# Side-chain replacements in a minibinder against a heterokaryon incompatibility domain

The surface this binder covers consists of an exposed β-strand, the loop that follows it and neighbouring helices. It belongs to a heterokaryon incompatibility domain-containing protein from the leotiomyceta fungi.

Target sequence: MRLLQHLPNGSFKLISFADDAVPPYAILSHTWIDGEEVMYNELVAGIRMDKAGYEKIGFCAERAALDVLEYFWVDTCCIDKSDGQELITAINSMFRWYQRANTCYVYLSDVSVPDNVVDAQAFR

Starting binder, 66 residues: QNIIEIIKKIQSVNKFIGKFVMVKVLSVTKDGLVVIGIDKKHNEYLFEFEYDDDDKVKKLKIKKLQ

Predicted complex (target, then binder):
């Protein structure tokens, strides 16, 4: 299983762990925005940091740090989808990786609502 | 095994929590969902959803935590 580590300089590092050595981690569930997600090869190369998906990864890292979790998982970055065997393994393992996570985050991209909606304490 | 059901429940209520950037999942049960909604300023709001037997939202409570 490959995880993201947020480095002190604000960048990210991908680290592979054996199944019996996986550290505590958060897992991010998100909807893909075509052309805006940071992919494995882009993260490794340190390119396309202008993508909206980079802000998503940064926000996730900040929340994981507040929950005292050094590692987190994002499918777009943590799976090399150009490797067919790795992709198959990930598809067959993903439900288990969600179950093992210490914390599950769900990213809610692209939804606009009026600013006054959040003060409702209870409603129908 | 129930991760797919968690994702479906969160997606079904996305309209109510759409101002928020992300949620942290606290509890998923047969008839309930508890999450922390996080906005872009990192403000936290507790959402407690109660579902009926048809998976429709029966009750919703929202509380700002800070």
């Amino acid at each position: 299983m490959r995880l993201l580590q947020h480095l002190p300089n604000g960048s990210f590092k991908l680290i592979s762990f054996a199944d019996d050595a996986v550290p505590p981690y958060a897992i991010l569930s998100h909807t893909w925005i075509d052309g805006e997600e940071v992919m494995y090869n882009e993260l490794v190369a340190g390119i396309r940091m202008d993508k909206a998906g980079y802000e998503k990864i940064g926000f996730c890292a900040e929340r994981a740090a507040l929950d005292v979790l050094e590692y987190f998982w994002v499918d777009t970055c943590c799976i090399d989808k150009s490797d067919g065997q790795e992709l198959i393994t990930a598809i067959n393992s993903m439900f288990r990786w969600y179950q093992r996570a210490n914390t599950c985050y769900v990213y809610l991209s692209d939804v606009s609502v009026p600013d006054n909606v959040v003060d409702a304490q209870a409603f129908r | 095994q129930n991760i797919i059901e968690i994702i479906k429940k969160i997606q079904s209520v996305n309209k109510f929590i759409g101002k928020f950037v992300m949620v942290k999942v606290l509890s998923v049960t047969k008839d309930g969902l508890v999450v922390i909604g996080i906005d872009k300023k990192h403000n936290e709001y507790l959402f407690e959803f109660e579902y009926d037997d048809d998976d429709k939202v029966k009750k919703l409570k929202i509380k700002k935590l800070q």

All structures and binding outcomes here are computed, and none comes from an experiment.

The binder's first strand pairs with the target's backbone at C104, V106 and L108. The binder's helix lies against target F95, Y98 and V106, while binder I38, H42 and E44 gather around target F59, E62 and R63. Each step makes replacements in the parent, the best binder so far, and is compared with it.

## Step 1: I38->Q and D39->Y

Predicted affinity for the I38->Q, D39->Y variant goes down sharply, and no reliable complex emerges. In the parent's second strand, I38 rests against target F59 and R63, while D39 only grazes F59. A polar glutamine may suit that ring poorly, though the tyrosine could also be responsible.

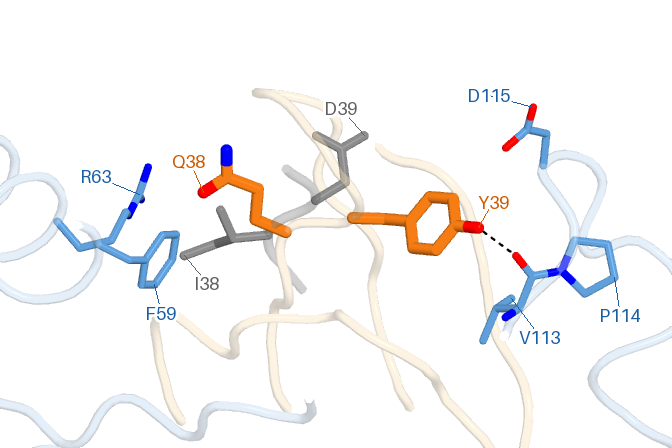
I38->Q and D39->Y near target F59 and R63, with old side chains gray, new ones orange and target residues blue. These views use one predicted model apiece and draw its polar contacts as dashes; only those that persist from model to model count as bonds in the text.

## Step 2: V21->Y and V25->F

Under V21->Y and V25->F, modelled binding is worse, with no dependable placement. Both valines hydrogen-bond to the target through their backbones, with V21 lying against target F59 and Y107, and V25 against C104. Aromatic rings may be too bulky for this close pairing.

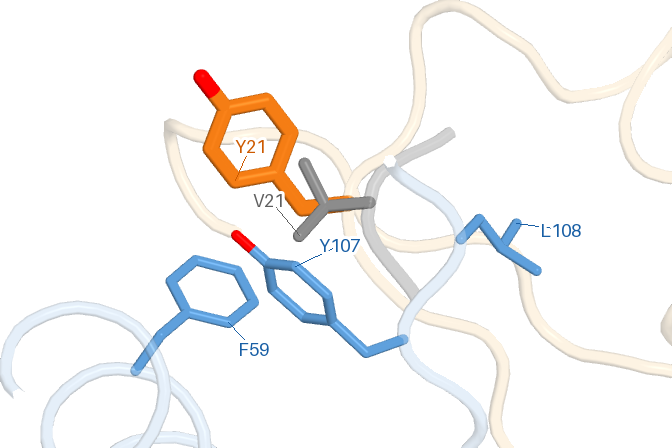
V21->Y beside target F59, Y107 and L108.

## Step 3: K15->P and I62->K

In the presence of K15->P and I62->K, predicted binding appears enhanced. The binder shifts, and its fourth strand gives up the contact between I62 and target A120. Neither new residue touches the target consistently, so contacts do not explain the gain. This variant becomes the parent.

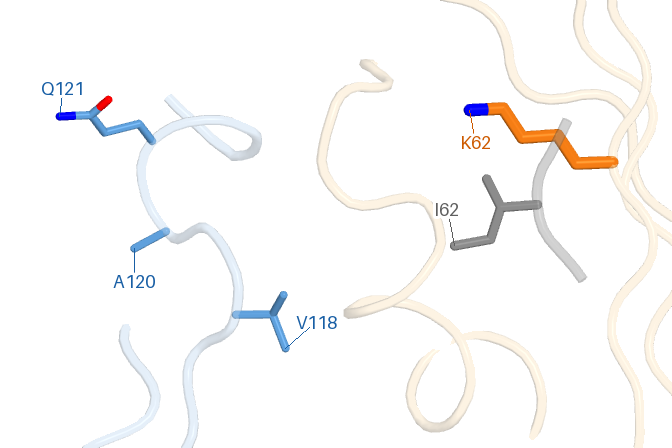
I62->K near target V118, A120 and Q121.

## Step 4: I3->E and H42->M

The binder carrying I3->E and H42->M roughly matches the parent in predicted binding. In the helix, E3 keeps the contact with target Y98 and adds a hydrogen bond. In the third strand, M42 loses histidine's hydrogen bond to target R63 but lies against F59, E62 and R63. Both changes may be tolerated, or they may offset each other. The parent stays.

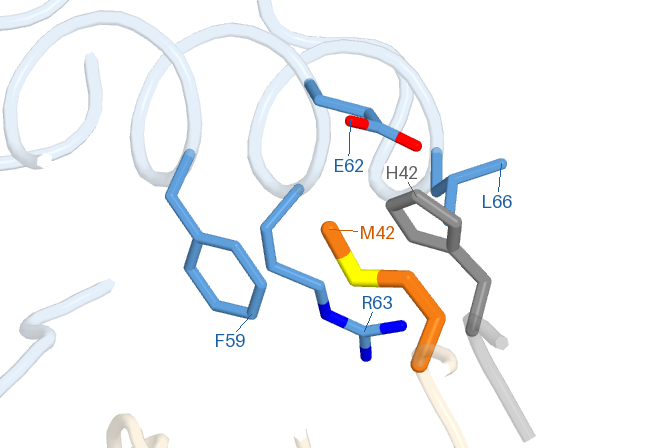
H42->M among target F59, E62, R63 and L66.

## Step 5: Q1->F and V23->F

Introduced together, Q1->F and V23->F compromise predicted affinity. F1 loses a faint contact with target F95. F23 keeps the backbone bond to target V106 and still touches L108, but no longer packs against V106, and the binder shifts. The ring may fit less snugly than valine.

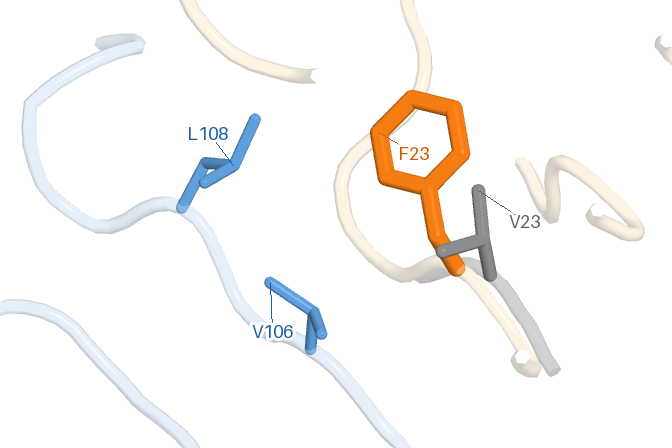
V23->F beside target V106 and L108.

## Step 6: I17->L and E44->D

For I17->L with E44->D, the predicted outcome is a gain of affinity. In the binder's loop, L17 still rests on target L108, and the shorter D44 retains the salt bridge to target R63. The binder shifts, and its H42 loses the hydrogen bond to R63. Similar chemistry in a different shape may seat it better. Both replacements are kept.

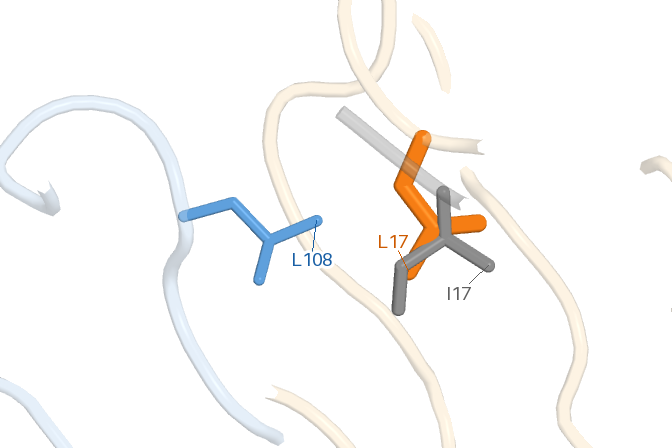
I17->L against target L108.

## Step 7: Q11->L, F20->M, I38->Y and D44->W

Predicted affinity for the Q11->L, F20->M, I38->Y, D44->W variant falls steeply. Positions 11 and 20 remain marginal. Y38 keeps isoleucine's contacts and adds a hydrogen bond to target R63, but W44 forfeits the salt bridge, and binder V21 leaves target Y107. Large rings around the arginine may disturb the fit.

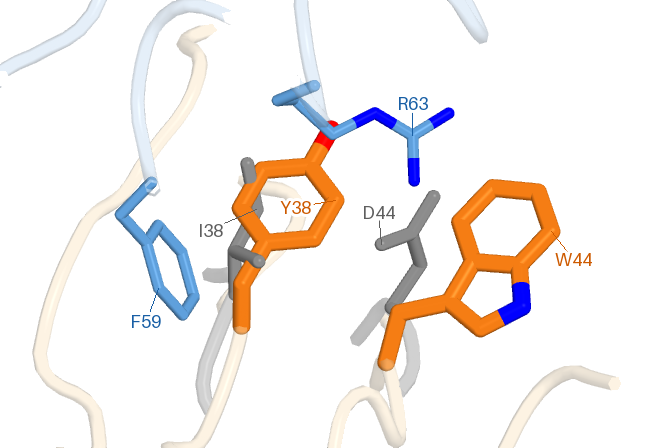
I38->Y and D44->W around target F59 and R63.

## Step 8: Q11->Y, L17->M, F20->H and V21->E

Under Q11->Y, L17->M, F20->H and V21->E, computed binding is worse. Y11 gains packing that includes target V106 and L108, and E21 adds hydrogen bonds to target Y107 and S109. H20 stays peripheral, and M17 largely lets go of L108. That loss, or the cost of placing a charge against target F59, may outweigh the new contacts.

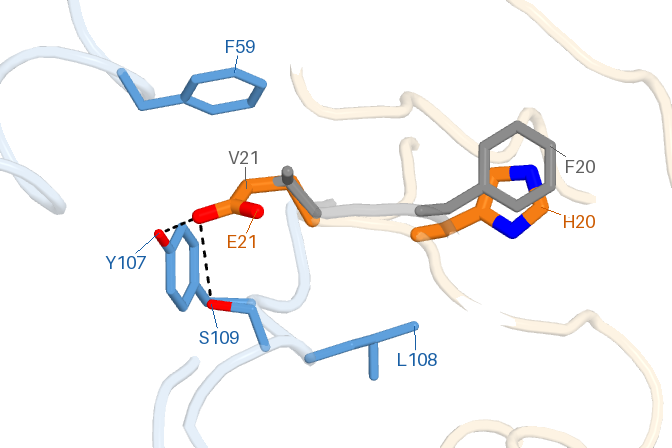
V21->E and F20->H near target F59, Y107, L108 and S109.

## Step 9: I3->F, I7->L, Q11->L and K24->R

With I3->F, I7->L, Q11->L and K24->R, modelled binding appears diminished. R24 preserves the salt bridge to target D67 and hydrogen-bonds to T103. Along the helix, F3 holds target Y98 but loses F123, L7 only brushes V106, and L11 has no lasting contact. Looser helix packing is a possible cause.

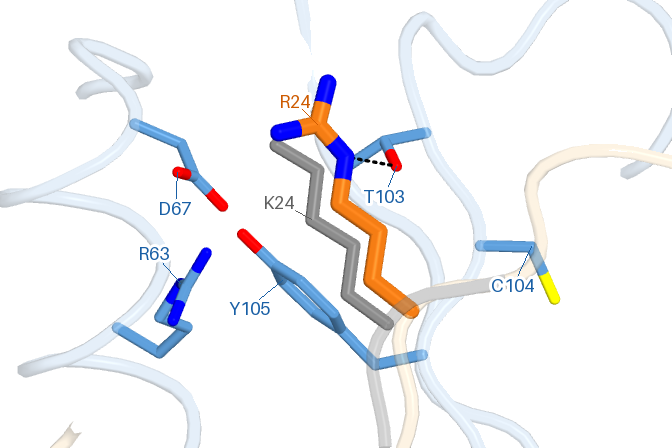
K24->R among target R63, D67, T103 and Y105.

## Step 10: F16->Y and F47->L

The binder carrying F16->Y and F47->L is predicted to outperform the parent. Neither position, in the helix and third strand respectively, steadily touches the target before or after. Binder I4 now reaches target F95, which suggests an indirect adjustment of the helix. Both replacements carry forward.

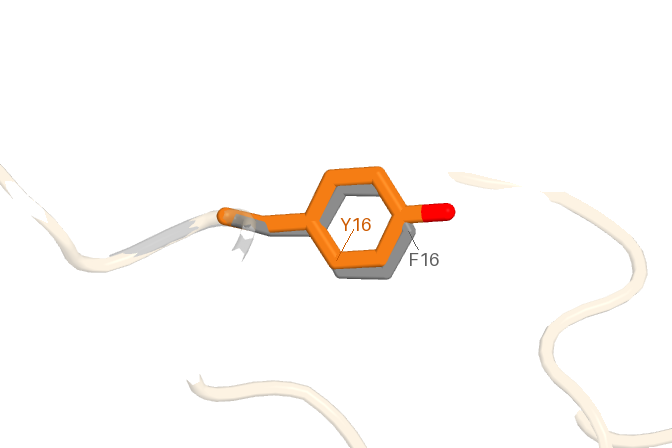
F16->Y, with no target residue close enough to draw.

## Step 11: I7->F and Q11->K

Introducing I7->F and Q11->K lowers expected affinity. F7 trades isoleucine's contact with target V106 for S29, V113 and P114, while K11 merely skims V111. The ring may be a poor shape for the spot beside V106.

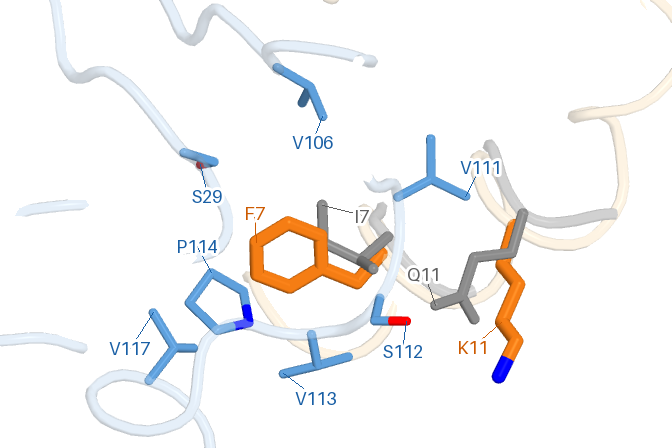
I7->F and Q11->K near target S29, V106, V111, V113 and P114.

## Step 12: I7->M and K40->R

For I7->M with K40->R, the prediction is little change in affinity. Flexible, nonpolar methionine maintains the packing on target V106, and R40, in a loop, grazes target F59 as lysine does. The parent is retained.

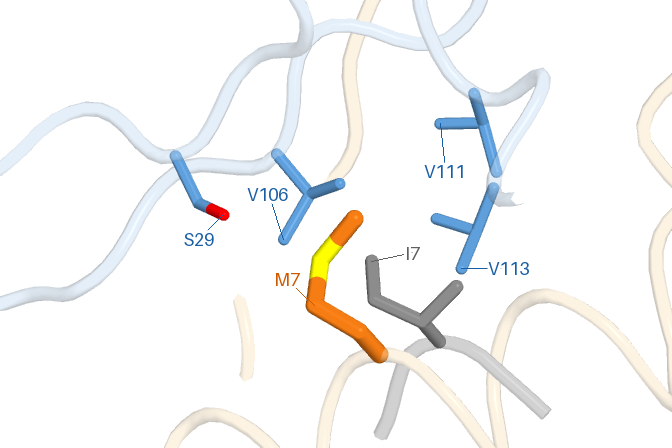
I7->M near target S29 and V106.

## Step 13: Q1->F, L17->R, F20->D and D39->M

Predicted affinity for the Q1->F, L17->R, F20->D, D39->M variant drops greatly, and its placement is uncertain. Of the original residues, only L17 makes a firm contact, with target L108. New charges near that leucine may be costly, but no single replacement can be blamed.

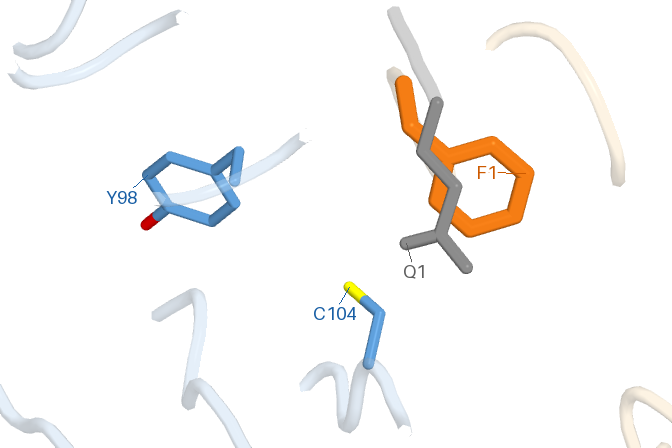
Q1->F near target Y98 and C104, with the variant laid onto the parent's pose.

## Step 14: F20->Y and D44->N

Under F20->Y and D44->N, predicted binding is essentially unaffected. Y20 skims target L108 as phenylalanine does, and N44 exchanges the salt bridge with target R63 for a hydrogen bond. A neutral polar partner seems sufficient for this arginine. The parent stands.

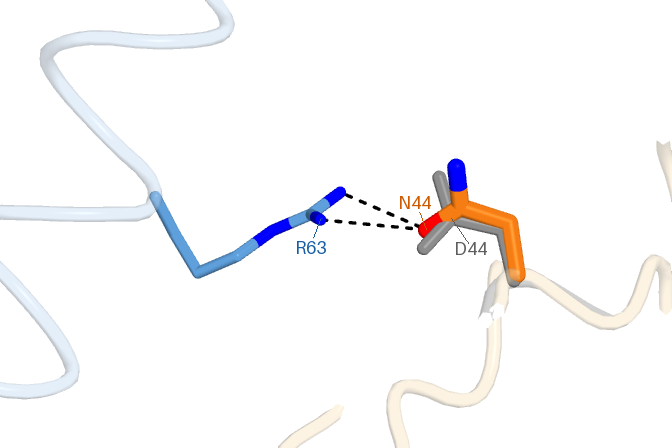
D44->N beside target R63, with the old binder laid onto the new pose.

## Step 15: Q1->S, I7->L, Y45->F and L60->A

In the presence of Q1->S, I7->L, Y45->F and L60->A, computed binding improves. S1 brushes target Q99 and L7 packs against target V106, like their predecessors, while positions 45 and 60 stay clear of the target. The contacts offer no explanation. I7->L also occurs in step 9, so leucine alone does not guarantee a gain. All four replacements enter the parent.

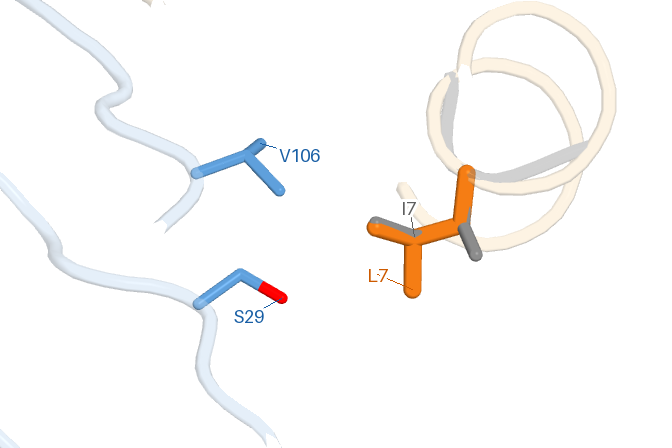
I7->L near target S29 and V106, with the old binder laid onto the new pose.

## Step 16: L7->I and I38->E

The binder carrying L7->I and I38->E falls far short of the parent in predicted binding. I7 still packs on target V106. E38 touches target F59 and swaps packing on R63 for a salt bridge. Elsewhere, binder Y16 gains target A122, but binder V23, K24 and H42 lose interactions with target L108, T103 and E62, respectively. Since isoleucine at 7 serves earlier parents, glutamate is the likelier cause.

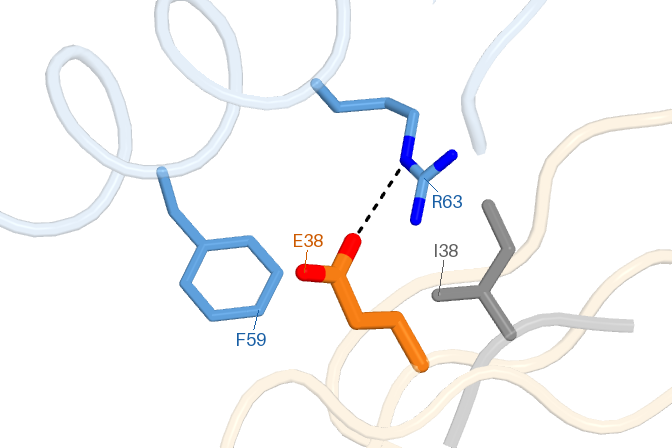
I38->E between target F59 and R63.

## Step 17: S1->Q and H42->F

Introduced together, S1->Q and H42->F severely compromise predicted affinity, leaving no trustworthy pose. Glutamine simply returns to a marginal position, so suspicion falls on F42. Histidine nestles against target F59, E62 and R63 and hydrogen-bonds to E62, which the larger, nonpolar ring cannot do.

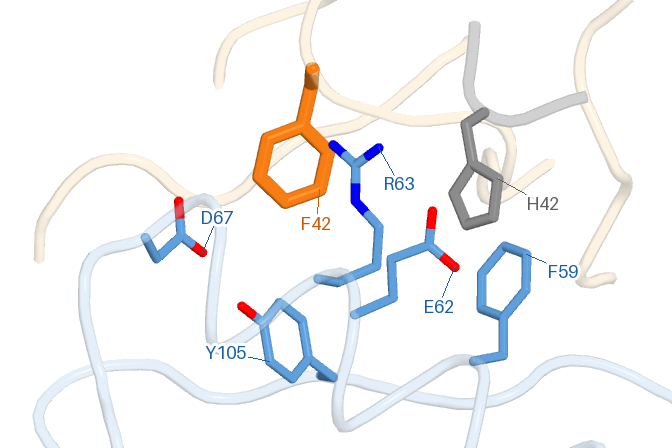
H42->F near target F59, E62 and R63, with the variant laid onto the parent's pose.

## Step 18: S1->W, F20->R, K40->D and H42->I

For S1->W, F20->R, K40->D and H42->I, the predicted outcome is a large loss of affinity, again without a settled complex. Among the replaced residues, only H42 has substantial contacts. Since methionine appears tolerated there in step 4, isoleucine's branched shape may matter more than the missing hydrogen bond, though the other replacements could contribute.

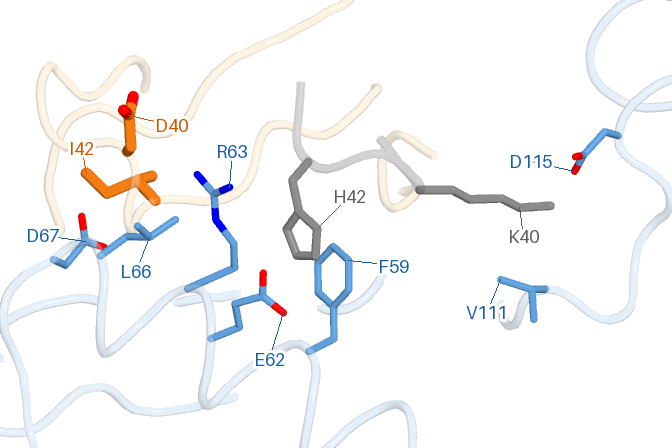
H42->I and K40->D near target F59, E62 and R63, with the variant laid onto the parent's pose.

## The resulting design

The best design comes from step 15 and combines the replacements of steps 3, 6, 10 and 15. It is predicted to bind far better than the starting binder, with a confidently modelled interface.

Final sequence: SNIIEILKKIQSVNPYLGKFVMVKVLSVTKDGLVVIGIDKKHNDFLLEFEYDDDDKVKKAKKKKLQ

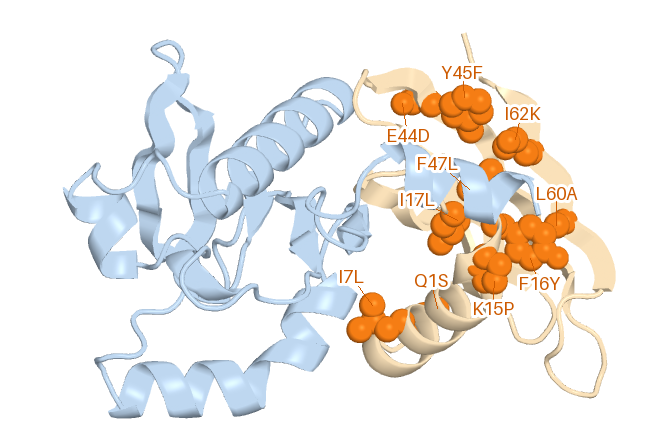
The final complex, with the target pale blue, the binder pale orange and side chains that differ from the start as orange spheres.

## What this target wants from a binder

The predictions favor a binder strand paired with target C104, V106 and L108, using compact valines at 21, 23 and 25. Between them, binder M22 lies against target F59, R63, Y105 and Y107, and binder K24 forms a salt bridge with target D67. Aliphatic side chains at binder positions 3, 4, 7, 10 and 17 cover target F95, Y98, V106 and L108, although glutamate appears tolerable at 3.

Around target F59, E62 and R63, the models prefer isoleucine at binder position 38, histidine or perhaps methionine at 42, and an acid or asparagine at 44.

Because the replacements come in groups, the warnings are inferences. The predictions argue against aromatic rings at binder positions 7, 21, 23, 25 and 44, polar groups at 38, and phenylalanine or isoleucine at 42. They favor preserving these close fits, with conservative replacements or changes away from the interface, over simply adding contacts.